How does a small protein grip a surface where greasy side chains sit right beside polar and charged ones? It has to cover the first kind without stranding the second away from water. That was the problem posed by phosphocarrier protein FPr from Planctomycetaceae, represented here by a sequence that may be one domain of it.

The target: MSPIAHMSGTALISRPVKLNLAQGLHIRACSRVVALVGGFDGQMRIRYGNRSADASSMFDLMQLAALPGADLVLEGQGDGAEAVLDALERFFSQTSESAE

The starting design, a 91-residue minibinder: NLKEKEEEAIAILIKKMGYAFQYFYKQNGKPFIKNFIKDLRRFLKFAVDFIKTSTSEELKKGVKNLLKLIIKEFSGDPNFNSVIEEFKKYI

Folding the sequences together gives this model.
Amino acid sequence: MSPIAHMSGTALISRPVKLNLAQGLHIRACSRVVALVGGFDGQMRIRYGNRSADASSMFDLMQLAALPGADLVLEGQGDGAEAVLDALERFFSQTSESAE
Amino acid sequence: NLKEKEEEAIAILIKKMGYAFQYFYKQNGKPFIKNFIKDLRRFLKFAVDFIKTSTSEELKKGVKNLLKLIIKEFSGDPNFNSVIEEFKKYI
């Protein structure tokens, strides 16, 4: 096993994204976000203005109450954070959370 | 009044959260069970805090009814026994 596989990234990666989902960060969207982050050992947060949510938490995400068109900042830290950020960015760029 | 409007909005949010927890569990199940239980406990505490502090008996009753449904939903799974016992006294 590579030593790199156990190394935690120290840099916080920050990506501005727009929430294009037609119904915003509603129940199905929040559920999908938690599932996309599932298994990731680092930290993943979504910032909406002065509010911040743990992307692995339904409780946190539902409290964001982000509406369609919201300007979000994805913040990831840890090994594999870029792949999770890529997945979240793609998901938020869709107009429907059920796209295959 | 403003406080009453704010309490109504919070109660609506609590109800939506309850549905969201049920939805997530049905879709994703056991792979997330430990994180799910931790997150559910935070939600239930938030709902109980609302029940303790709200000035509206109507809103309290609505949130209590939601808690009854959530406790019933999870009571058949022993992974939830601890969280159910902790919050069952508020219904």

Every structure and outcome here reflects how a prediction model saw the interface, and none was measured in a lab.

The binder's first helix lay across the target's Ile27, Ser31, Met58, Phe59 and Met62, while its second met the stretch from Ser56 to Asp60. Each trial made one or more replacements in the baseline, the best design up to that point.

Trial 1 changed the binder's Ala20 to Tyr and was predicted to diminish binding sharply. The alanine had nestled against the target's Ile27 and Met62, whereas the variant had no reliable docking position. A phenol ring probably could not fit where a methyl group had.

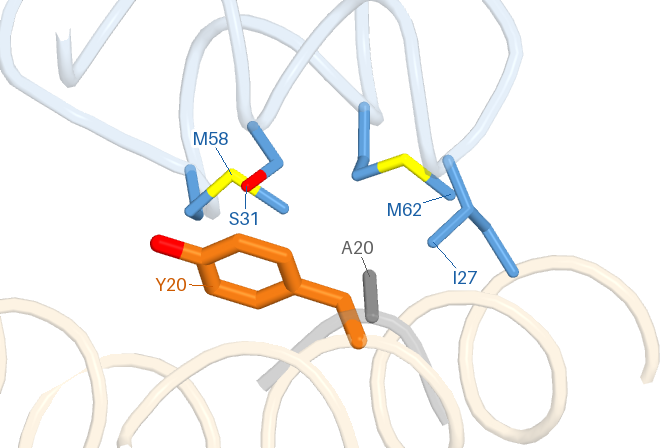
Ala20 to Tyr, overlaid on the earlier pose near target Ile27, Ser31, Met58 and Met62, with the old side chain gray, the new one orange and the target blue. Dashes in these pictures mark polar contacts in a single prediction; the discussion ignores those that don't recur across predictions.

In trial 2, the binder's Gln27 to Glu was superior by the score and entered the baseline. Neither side chain on the first helix kept a steady hold on the target, so contacts did not explain the gain. The new negative charge may have helped at a distance.

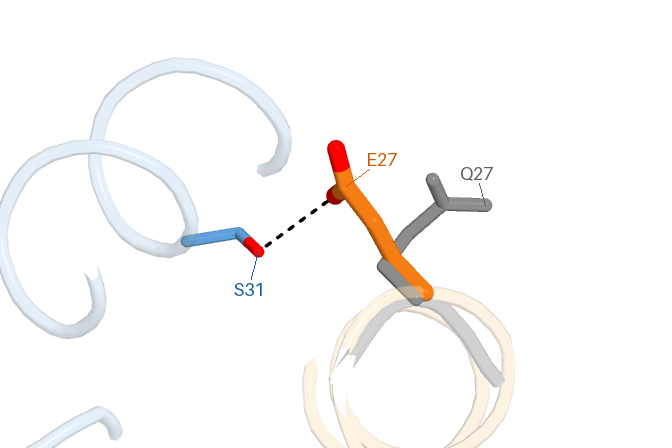
Binder Gln27 to Glu, with target Ser31.

Trial 3 paired Arg42 to Tyr with Phe46 to Ile on the second helix. The result was far inferior by the score, with no dependable placement. Arg42 had hydrogen-bonded to the target's Ser57 and formed a salt bridge with Asp60, and both original residues had leaned on Phe59. Tyrosine cannot supply that positive charge, though either replacement could have been responsible.

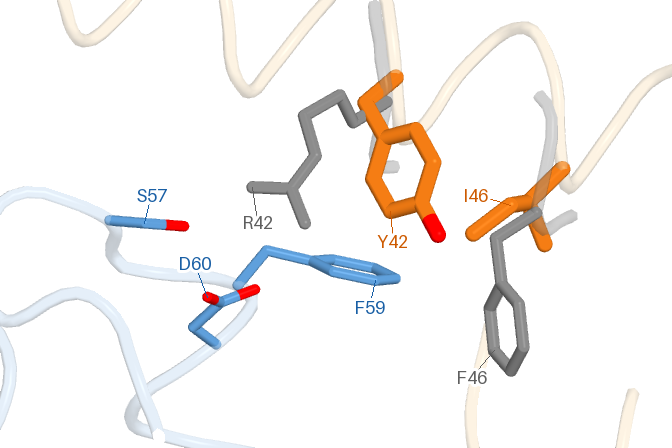
Arg42 to Tyr and Phe46 to Ile, with target Ser57, Phe59 and Asp60.

Phe32 to Tyr, in the loop between those helices, made trial 4 much inferior by the score. The ring still rested on the target's Gly38, and now also touched Ala35 and hydrogen-bonded to its backbone. However, the binder's Phe21 lost contact with target Phe59. The new bond may have come at the expense of packing elsewhere.

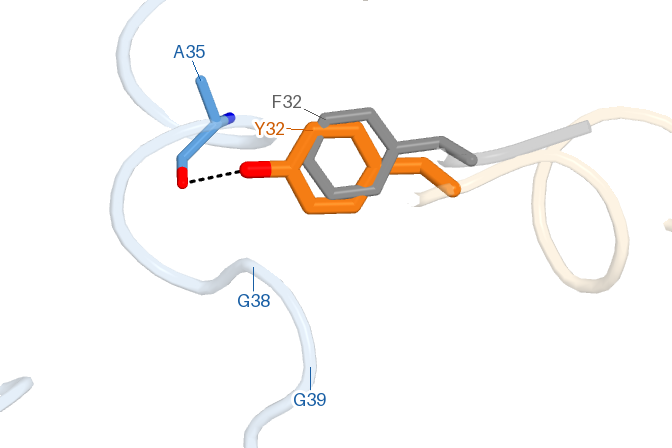
Phe32 to Tyr, with target Ala35, Gly38 and Gly39.

Trial 5, Lys16 to Gly, brought a large predicted drop in binding. Both residues only grazed the target's Ile27 and Met62. Glycine's flexibility tends to destabilize helices, so the cost may have fallen on the binder's first helix itself.

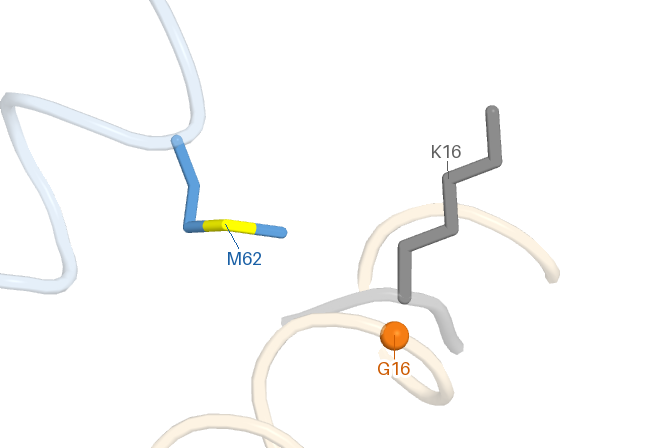
Lys16 to Gly, with target Met62.

Trial 6 combined Leu13 to Asn with Phe21 to Ser, and the model predicted greatly diminished binding. Leu13 had only brushed the target's Met62, but Phe21 had covered Met58 and Phe59. With both made polar, no convincing complex emerged. Losing the ring was a plausible cause, though it was not tested alone.

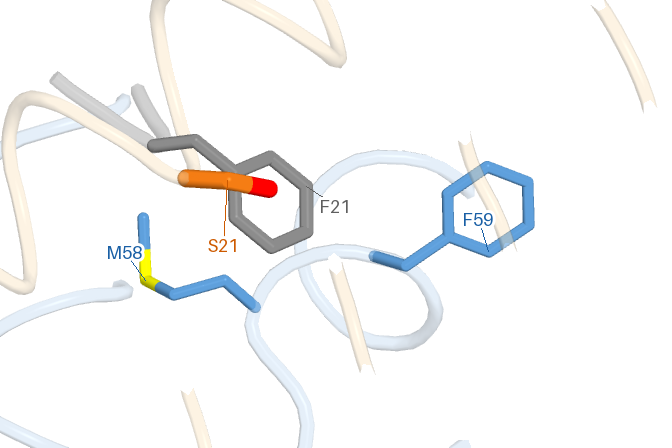
Phe21 to Ser, with target Met58 and Phe59.

Changing the binder's Glu27 to Asp in trial 7 proved far inferior by the score. The glutamate had no lasting target contact, yet shortening it by one carbon left the docking uncertain. Aspartate has the same charge but suits helices less well than glutamate or glutamine, which may have mattered.

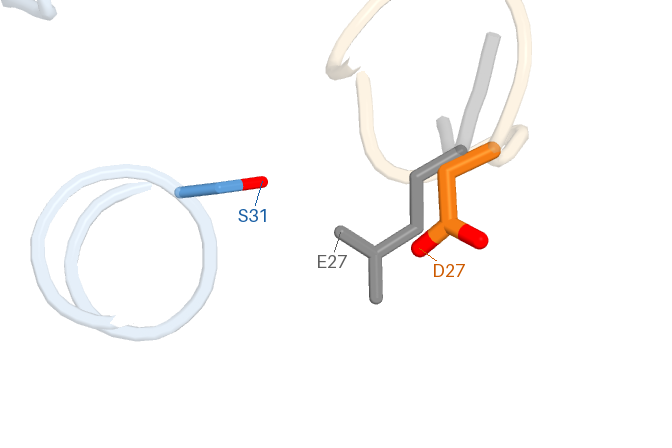
Binder Glu27 to Asp, with target Ser31.

For trial 8, the binder took Tyr23 to Asp and Glu27 to Lys, which together were predicted to diminish binding severely. Tyr23 had spread across the target's Ile27, Arg28 and Ser31, and the variant found no trustworthy pose. The removal of a broad ring and the reversal of a nearby charge could not be judged separately.

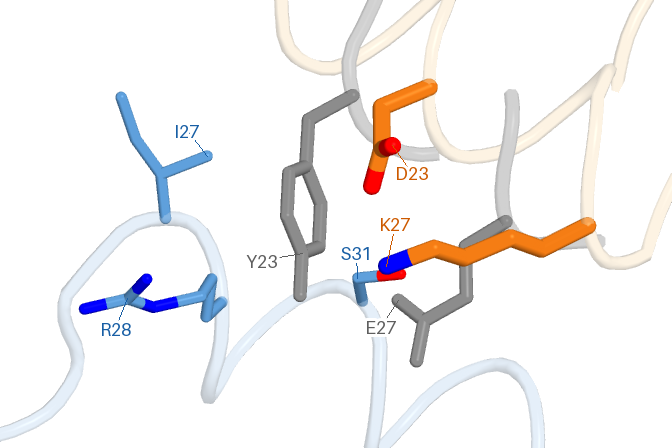
Tyr23 to Asp and Glu27 to Lys, with target Ile27, Arg28 and Ser31.

Trial 9 put Glu6 to Arg and Tyr19 to Glu into the first helix. The pair was predicted to boost binding greatly, and both were carried forward. Position 6 had no steady target contact before or after, while Glu19 merely skimmed the target's Ile27, as the tyrosine had in the baseline. The binder's Phe24 traded contact with target Met58 for Ala35. These small shifts did not account for the gain or show which replacement produced it.

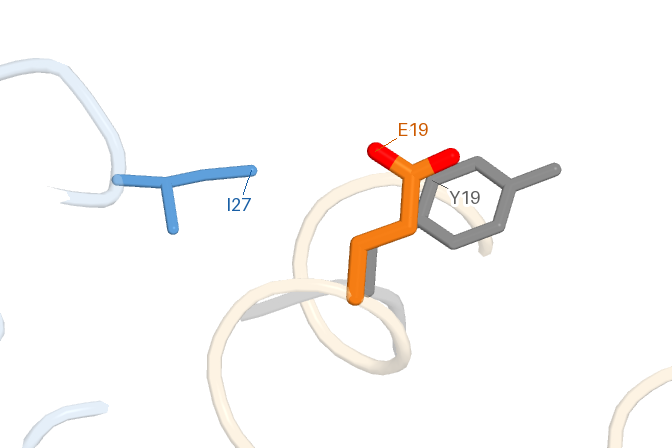
Tyr19 to Glu, with target Ile27.

Phe46 to Leu left trial 10 far inferior to this new baseline by the score. Phenylalanine had pressed against the target's Phe59, which leucine scarcely reached. Among other rearrangements, the binder's Phe21 lost target Met58, and its Asn35 lost a hydrogen bond to the backbone of target Ser56. Hydrophobicity alone seemed insufficient without the ring's reach.

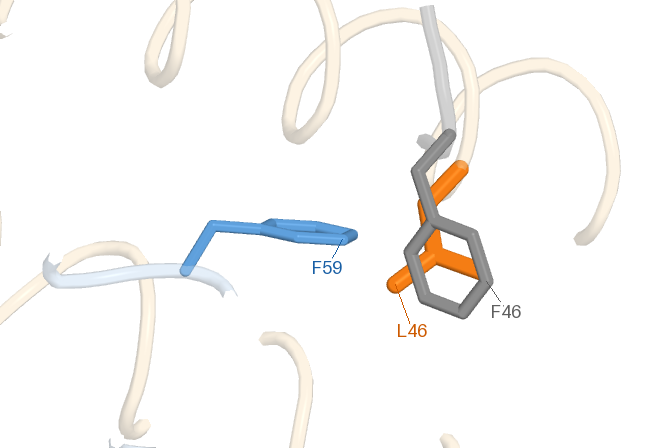
Phe46 to Leu, with target Phe59.

Trial 11 joined Phe32 to Tyr with another loop replacement, Thr55 to Glu, and was expected to diminish binding substantially. Tyr32 stayed on the target's Gly38, and neither residue at position 55 engaged the target consistently. The bond from binder Asn35 to target Ser56 disappeared again.

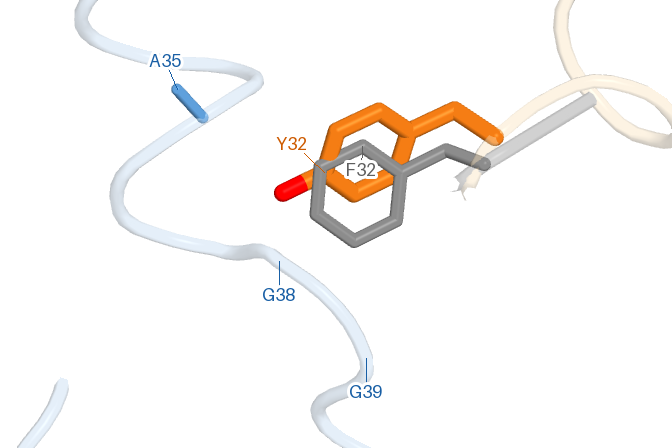
Phe32 to Tyr, with target Ala35, Gly38 and Gly39.

Ile51 to Leu, in trial 12, was inferior by the score. This second-helix position made no steady target contact in either form, but the binder's Phe24 slipped from target Ala35 back to Met58. A differently branched side chain may have altered the binder's internal packing.

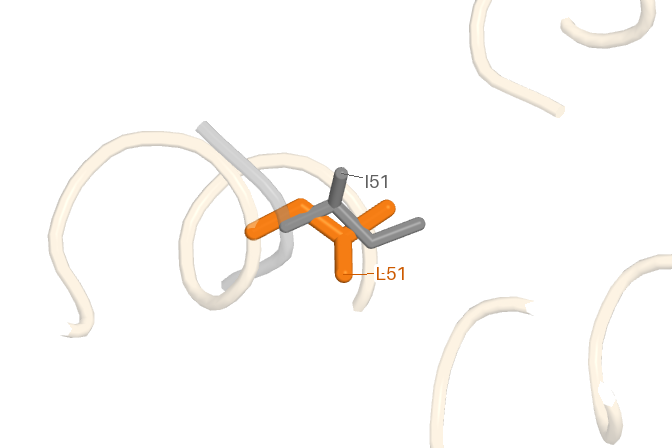
Ile51 to Leu, with no target residue near enough to draw.

Two loop replacements, Lys30 to Asn and Phe32 to Tyr, made trial 13 much inferior by the score. Position 30 remained without a stable target contact. Tyr32 touched the target's Gly39 as well as Gly38, while binder Asn35 again lost its bond to Ser56. Tyrosine here had now fared poorly both alone and in combination, hinting that its hydroxyl was unwelcome.

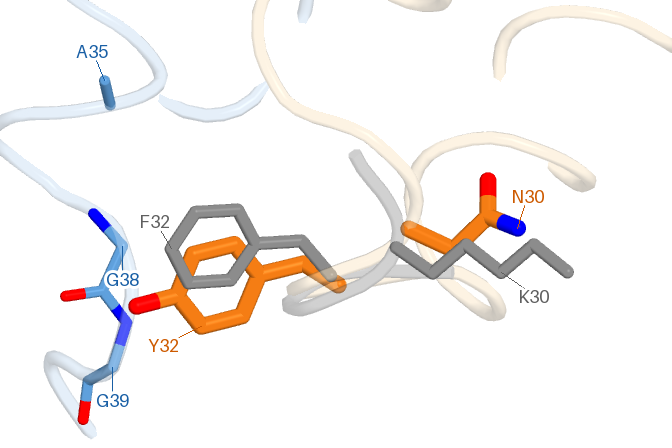
Phe32 to Tyr and Lys30 to Asn, with target Ala35, Gly38 and Gly39.

Trial 14 coupled Lys30 to Asn with Phe80 to Leu in the fourth helix, and predicted binding fell steeply. Neither position held the target before or after, yet the binder's Phe24 lost target Ala35 and its Asn35 lost target Ser56. An indirect effect through the fold was possible, from either replacement.

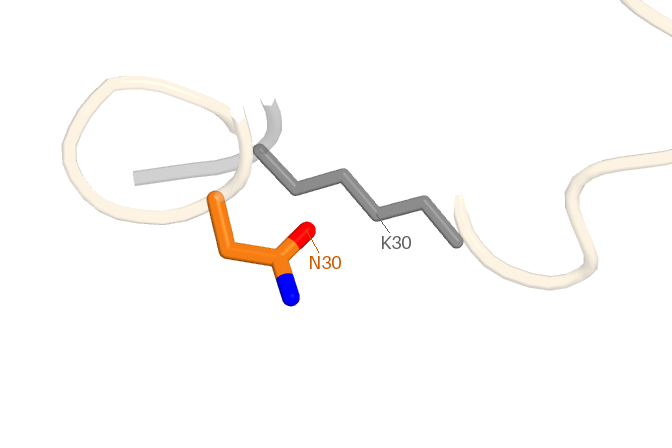
Lys30 to Asn, with no target residue near enough to draw.

In trial 15, Met17 to Phe was predicted to diminish binding markedly. The ring kept methionine's target partners, Phe59, Met62 and Gln63, but target Met58 passed from the binder's Phe21 to its Phe24. A flexible chain probably fitted this patch better than a rigid ring.

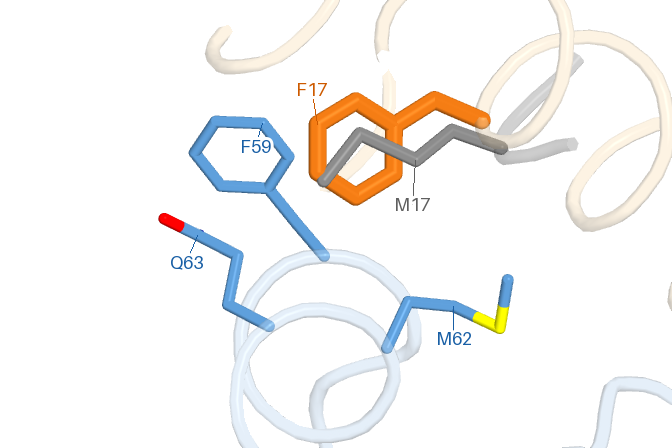
Met17 to Phe, with target Phe59, Met62 and Gln63.

Trial 16 changed Phe24 to Glu and came out far inferior by the score. Packing against the target's Ser31, Val34 and Ala35 gave way to a hydrogen bond with Ser31, and the binder's Asn35 let go of target Ser56. The new bond apparently could not repay the loss of nonpolar cover.

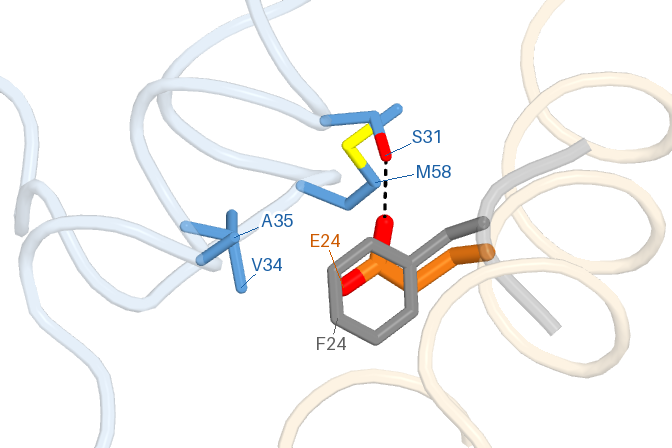
Phe24 to Glu, with target Ser31, Val34, Ala35 and Met58.

The best design overall came from trial 9 and carried Glu6 to Arg, Tyr19 to Glu and Gln27 to Glu. It was far superior to the start by the score, with a confidently predicted interface.

Its sequence: NLKEKREEAIAILIKKMGEAFQYFYKENGKPFIKNFIKDLRRFLKFAVDFIKTSTSEELKKGVKNLLKLIIKEFSGDPNFNSVIEEFKKYI

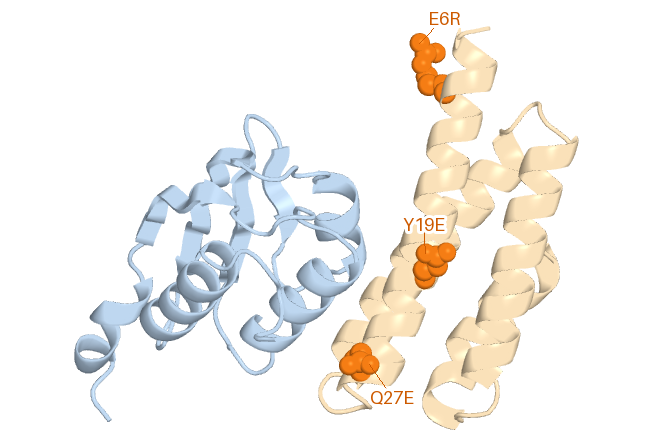
The final complex, with the target pale blue, the binder pale orange and the side chains that differ from the start as orange spheres.

Against this target, the predictions favored a closely fitted hydrophobic face: flexible Met17, small Ala20, and aromatic Phe21 and Phe46 around the target's Ile27, Met58, Phe59 and Met62. Tyr23 and Phe24 covered the target helix around Ser31, and Phe32 rested on Gly38. On the polar side, the favored design used Asn35 for the target's Ser56 backbone, Asp39 for Ser57 and the backbone of Met58 and Phe59, and positively charged Arg42 for Ser57 and Asp60. Support for Phe21, Tyr23 and Arg42 came from contacts and paired replacements, and for Asn35 and Asp39 from contacts alone.

The predictions disfavored bulky rings at binder positions 17 and 20, a carboxylate at 24, a hydroxyl on the ring at 32, a smaller side chain at 46, and poor helix formers at 16 and 27. What they rewarded was keeping the central contact residues while adjusting charge outside them, with Glu at 27 and the combination of Arg at 6 and Glu at 19.